Mutating a minibinder against an Aquabacterium tetratricopeptide repeat protein

The target was a tetratricopeptide repeat-containing protein from Aquabacterium, or possibly one domain of it: MDTRPDDTDVLGWQQLTRRANRCMALRQYAAARQLYREALWEAERLLEKAVRYDEPPKTGWDALLAAWVVSHHNMADLLDVLDDYPHAHEHLSQAHEGIMKLLQNGAESGPVSQALHHAHRTRAALMQFVARHPGFPGDEGHAGWPALASDLSTELSADAGPGATPRLPPLC

The starting design was a 66-residue minibinder: MSFSERHYDTWKQLLRIALKKNFRSEEEMQDVLHMALIQNTGEGPGYSDFMKAFAAIKAEIEEEEA

Nothing was measured at the bench; every structure and every effect on binding is a computed prediction.

1. The thing to know about H34R is that it was predicted to strengthen the interaction greatly. His34, on the binder's second helix, had rested against the target's Trp41 and Glu44 and hydrogen-bonded to the glutamate. Arginine kept that packing and turned the hydrogen bond into a salt bridge, so a full positive charge probably suited this acidic neighbor better. Other contacts shifted too, with the binder's Gln39 now reaching the target's Ala149 and Ser153. This variant became the best design so far.

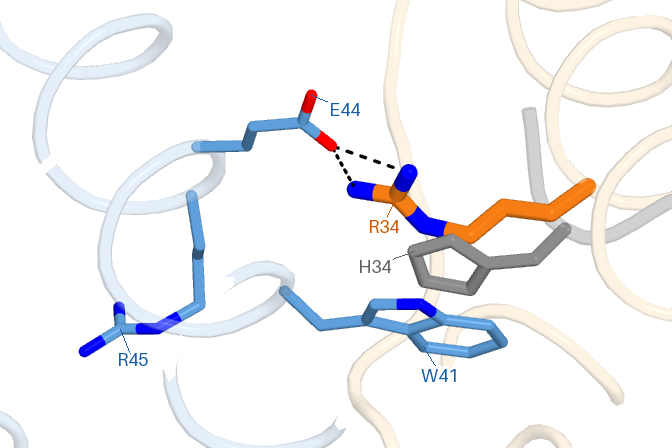
H34R, with the old side chain in gray, the new one in orange and the target's Trp41, Glu44 and Arg45 in blue. Dashes in these pictures mark polar contacts in a single prediction; the text goes by what most predictions agree on, which may be fewer bonds.

2. With E28S, the modelled association deteriorated sharply. Glu28, early in the binder's second helix, had lain against the target's Trp145 and made a hydrogen bond to it. Serine hardly reached the ring. It can form hydrogen bonds too, but was presumably too short to cover the tryptophan. Glu28 stayed.

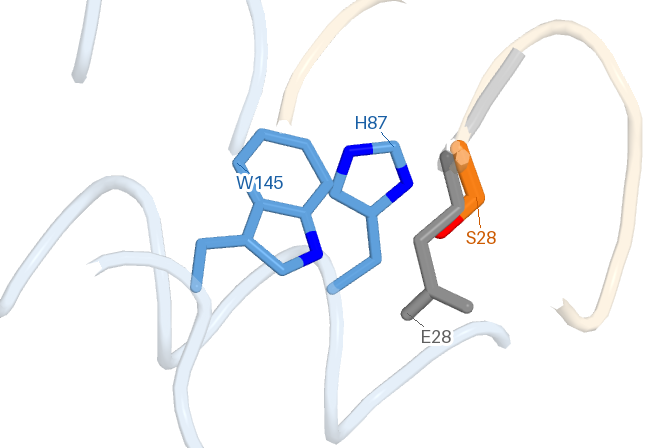
E28S beside the target's His87 and Trp145.

3. Versus the best design so far, V32A was predicted to bind worse. Val32, on the binder's second helix, had nestled against a nonpolar patch formed by the target's Trp145, Leu148 and Ala149. Alanine kept the latter two but lost the tryptophan, as did the binder's Glu28. The smaller side chain seemed to leave the patch underfilled, and valine was retained.

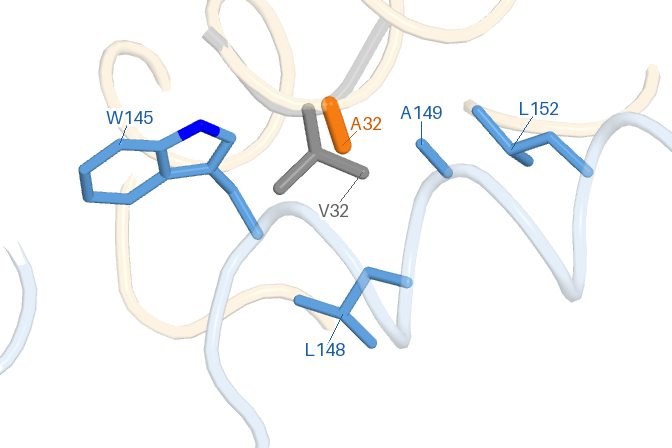
V32A among the target's Trp145, Leu148, Ala149 and Leu152.

4. Given K21W, the binder was expected to engage the target far less readily. Lys21, in the loop after the binder's first helix, had leaned on the target's Leu152 while forming a salt bridge with Glu155. Tryptophan touched the target's Leu152 and Asp151, but had no charge to offer. Extra ring surface apparently could not replace the ion pair, and the mutation was dropped.

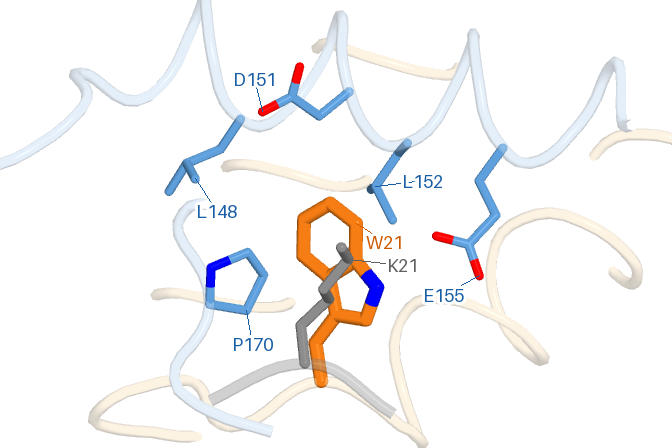
K21W near the target's Asp151, Leu152 and Glu155.

5. The thing to know about R34W is that it greatly weakened the predicted interaction. The binder's Arg34 had combined packing on the target's Trp41 with the salt bridge to Glu44. Tryptophan lay against the target's Trp41 and Arg45 and left Glu44 behind. Histidine, arginine and tryptophan all touched Trp41, so the likely difference among them was how well they paired with the glutamate. Arginine remained.

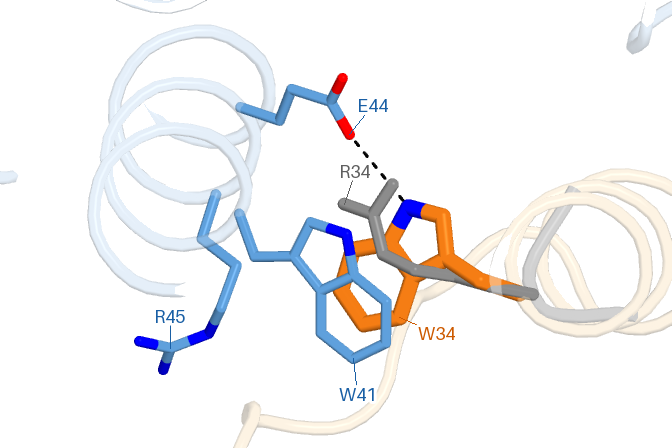
R34W with the target's Trp41, Glu44 and Arg45.

6. With Q30Y, the computed association seemed to hold. Gln30, on the binder's second helix, had touched the target's Arg37 and hydrogen-bonded to it. Tyrosine gave up that bond but spread its ring across the target's Arg37 and Trp41, perhaps an even trade. The hydrogen bond from the binder's Glu28 to the target's Trp145 also vanished, suggesting that it was dispensable while their packing remained. Glutamine was kept.

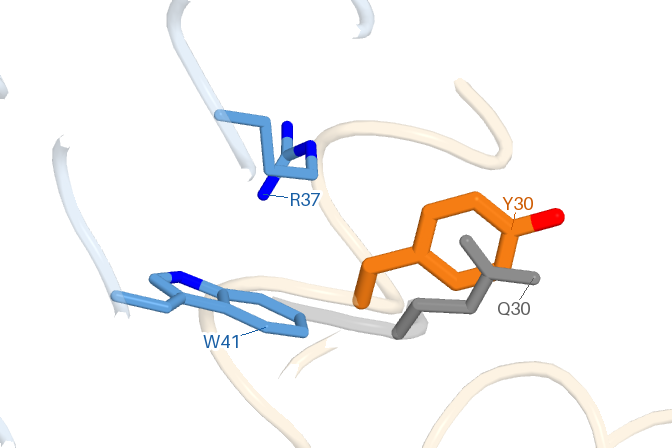
Q30Y next to the target's Arg37 and Trp41.

7. Compared with the best design so far, Q39Y bound worse in the prediction. Gln39, late in the binder's second helix, had touched the target's Ala149 and hydrogen-bonded to Ser153. Tyrosine sat against the target's Ala149 and Ser150 without that bond. A flexible amide probably fitted this serine-lined surface better than a rigid ring, and the variant was set aside.

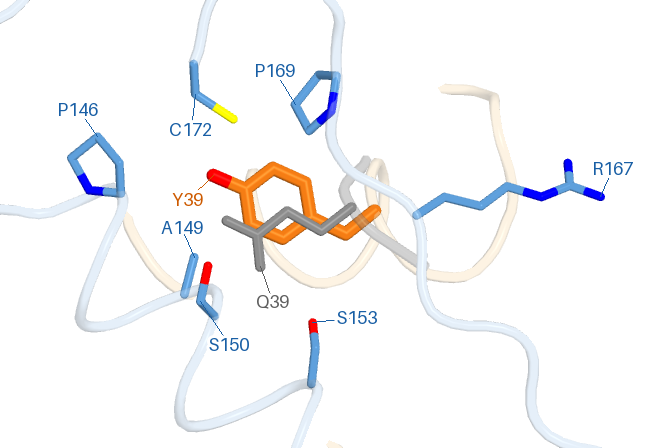
Q39Y near the target's Pro146, Ala149, Ser150 and Ser153.

8. Carrying V32D, the binder was predicted to bind much less readily. The binder's valine had fitted against the target's Trp145, Leu148 and Ala149, but with aspartate no reliable arrangement of the complex emerged, so there were no new contacts to read. A plausible reason is the cost of taking water away from a carboxylate in nonpolar surroundings. Valine stayed.

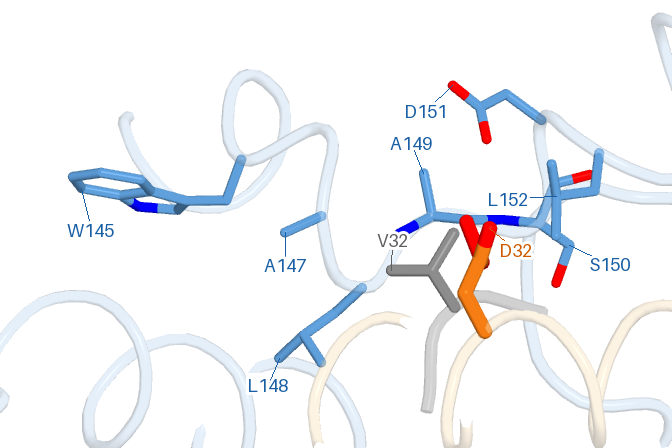
V32D with target residues including Trp145, Leu148, Ala149 and Leu152.

9. The thing to know about V32F is that it, too, was expected to weaken the interaction severely. Again the placement of the binder was too uncertain to interpret. Phenylalanine is nonpolar, like the valine that had met the target's Trp145, Leu148 and Ala149, so bulk was the likelier problem. The ring may simply not have fitted between the helices, and it was not kept.

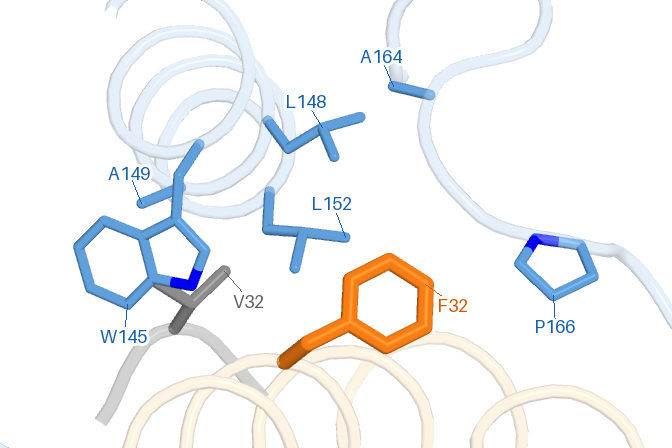
V32F with the target's Trp145, Leu148, Ala149 and Leu152.

10. With V32G, the predicted association deteriorated. Where the binder's valine had packed firmly, glycine only grazed the target's Trp145, Ala149 and Leu152. As with alanine, the binder's Glu28 also lost hold of Trp145. An unfilled space was the probable cause, perhaps helped by glycine's tendency to loosen a helix. Valine was again retained.

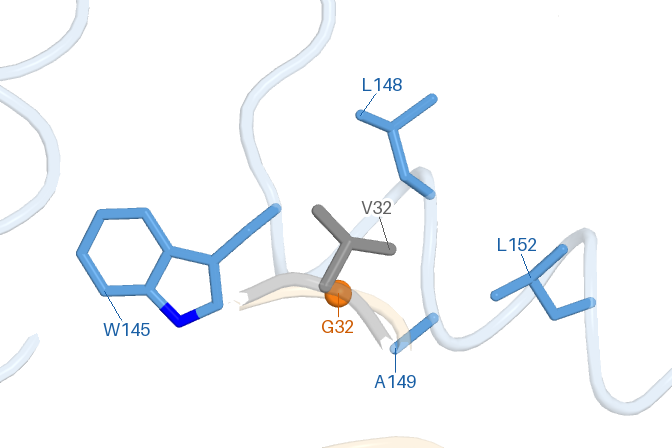
V32G facing the target's Trp145, Leu148, Ala149 and Leu152.

11. Against the best design so far, L33W was predicted to bind far worse. Leu33, on the binder's second helix, had only brushed the target's Leu152, and the tryptophan variant gave no trustworthy complex. So slight a contact does not explain so large a loss. The ring may have crowded the interface or disturbed the binder's own fold. Leucine stayed.

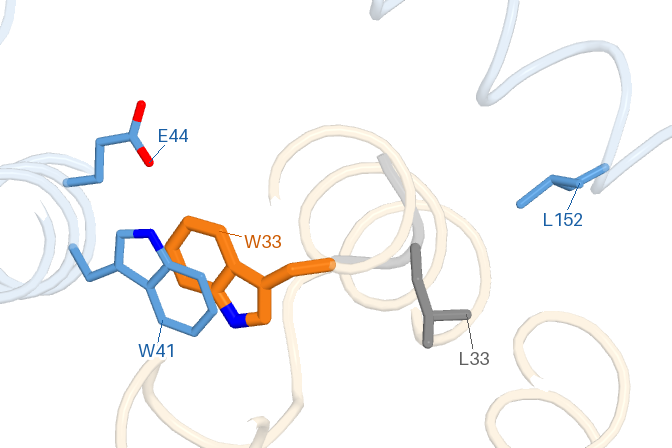
L33W laid onto the earlier design's pose, with the target's Trp41, Glu44 and Leu152.

12. After V32I, the binder was expected to bind about as before. Isoleucine met the target's Trp145, Leu148 and Ala149 just as valine had. Nearby, the binder's Gln39 gained hydrogen bonds to the target's Pro146 and Ser150, while the binder's Glu28 lost its bond to Trp145. Taken together, the variants at position 32 suggested a site for a medium-sized, branched, nonpolar side chain. With no clear gain, valine was carried on.

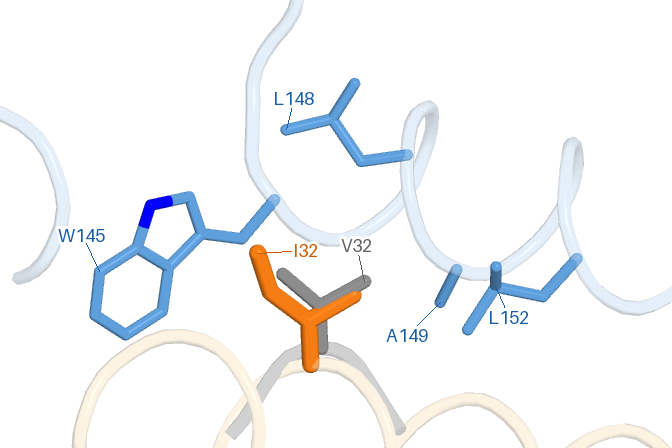
V32I against the target's Trp145, Leu148, Ala149 and Leu152.

13. The thing to know about L14N is that it weakened the modelled interaction drastically. Leu14, on the binder's first helix, had packed against the target's Leu152 and Leu156. With asparagine, the binder could not be placed with any confidence. A polar amide was presumably a poor substitute in this cluster of leucines, and the mutation was discarded.

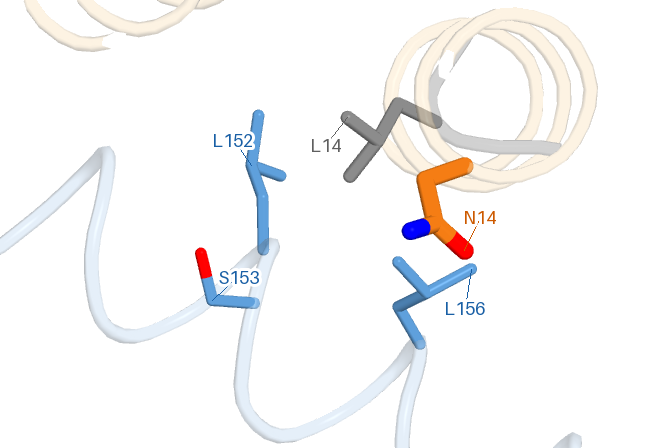
L14N laid onto the earlier design's pose, with the target's Leu152, Ser153 and Leu156.

14. With R24K, the computed association seemed to slip. Arg24, in the loop before the binder's second helix, had formed a salt bridge with the target's Asp84 and a hydrogen bond with His87. Lysine made neither and only skimmed the target's Pro86. Since the charge was unchanged, arginine's reach and broad guanidinium group were probably what mattered. Arg24 remained.

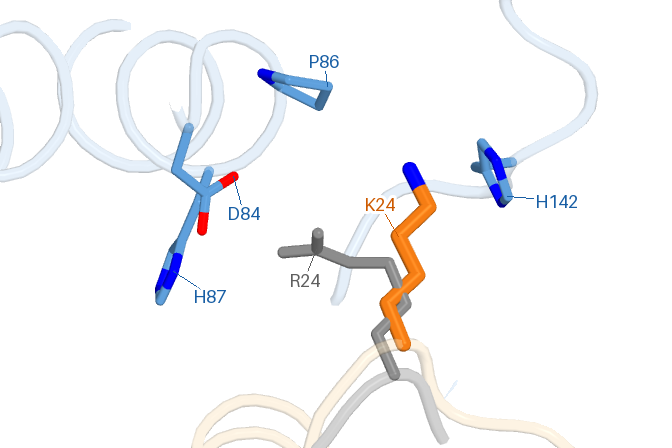
R24K near the target's Asp84, Pro86 and His87.

15. Versus the best design so far, E43K was predicted to bind about equally well. Glu43, in the loop after the binder's second helix, had made only glancing contact with the target's Glu48 and Arg52, and lysine was just as marginal near the target's Asp2. The binder's Gly42 lost its backbone hydrogen bond to Arg52 at no evident cost. Position 43 seemed too peripheral for its charge to matter, and glutamate stayed.

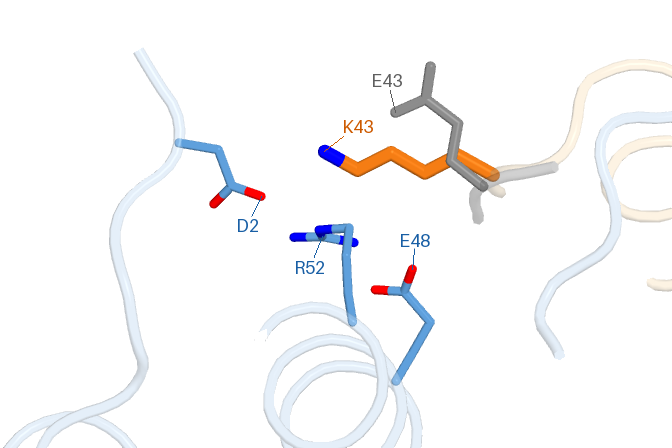
E43K with the target's Asp2, Glu48 and Arg52.

16. Bearing Y47F, the binder kept roughly the same predicted affinity. Tyr47, on the binder's third helix, had lain against the target's Arg37, Glu38 and Trp41. Phenylalanine preserved all of this and also touched the target's Gln34. The ring, then, appeared to do the work, with little owed to the hydroxyl. Tyrosine was left in place.

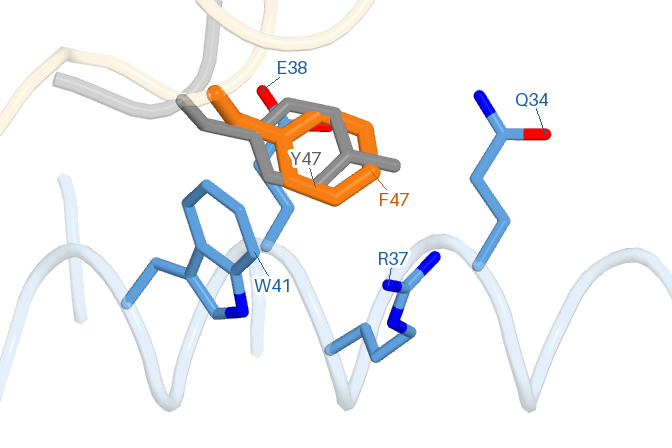
Y47F against the target's Gln34, Arg37, Glu38 and Trp41.

17. The thing to know about M35L is that it was predicted to strengthen the interaction. On the binder's second helix, methionine and leucine both packed against the target's Trp145 and Pro146. The binder's Gln39 gained hydrogen bonds to the backbone of the target's Pro146 and Ser150 and to the Ser150 side chain. Those had also appeared with V32I without benefit, so contacts alone did not explain the gain. Leucine, being less flexible, may have seated itself at lower cost. This variant became the best design so far.

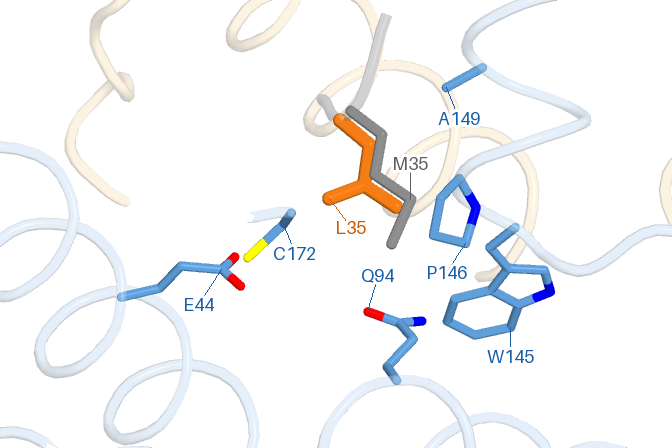
M35L with target residues including Trp145, Pro146 and Ala149.

18. With E27R, the modelled association deteriorated. Glu27, near the start of the binder's second helix, had formed salt bridges with the target's Arg33 and Arg37. The new arginine touched both and kept the backbone hydrogen bond to Arg37, but it placed a positive charge among positive charges. Trading attraction for repulsion was the likely cause, and glutamate was retained.

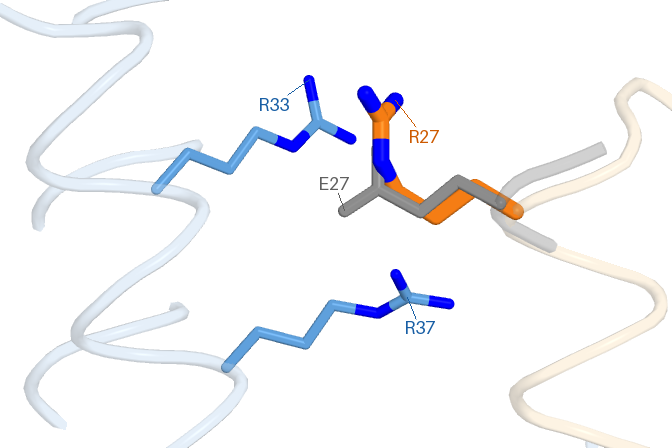
E27R beside the target's Arg33 and Arg37.

The best design overall carried H34R and M35L, and was predicted to bind far better than the starting design, with a confidently modelled interface: MSFSERHYDTWKQLLRIALKKNFRSEEEMQDVLRLALIQNTGEGPGYSDFMKAFAAIKAEIEEEEA

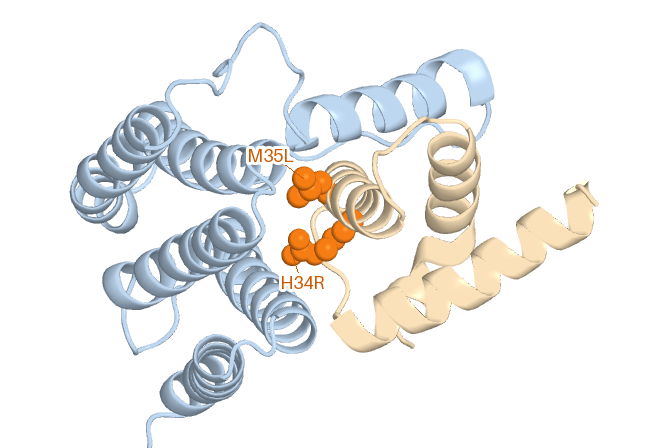
The whole final complex, with the target in pale blue, the binder in pale orange and the side chains that differ from the start as orange spheres.

So what did this target want? The predictions favored a binder whose second helix carried most of the interface, with well-fitted nonpolar side chains against the target's stretch from Trp145 to Leu156. That meant valine or isoleucine at binder position 32, leucine over methionine at 35, and leucine at 14 on the first helix. The binder's Glu28 helped cover the target's Trp145, and its Gln39 supplied hydrogen bonds along the same target helix.

Around that packing, the predictions favored matched charges: the binder's Arg34 with the target's Glu44, its Lys21 with Glu155, its Arg24 with Asp84, and its Glu27 with Arg33 and Arg37. There was more freedom at binder position 30, which took glutamine or tyrosine, at 43, which took either charge, and at 47, where tyrosine and phenylalanine served alike against the target's Trp41.

The changes to avoid, by the same predictions, were shrinking the binder's side chains at 28 or 32, putting asparagine at 14 or aspartate at 32, swapping Arg24 for lysine, and reversing the charge at 27. Large aromatic rings were disfavored at binder positions 21, 32, 33, 34 and 39, where they either displaced a polar pairing or, perhaps, lacked room.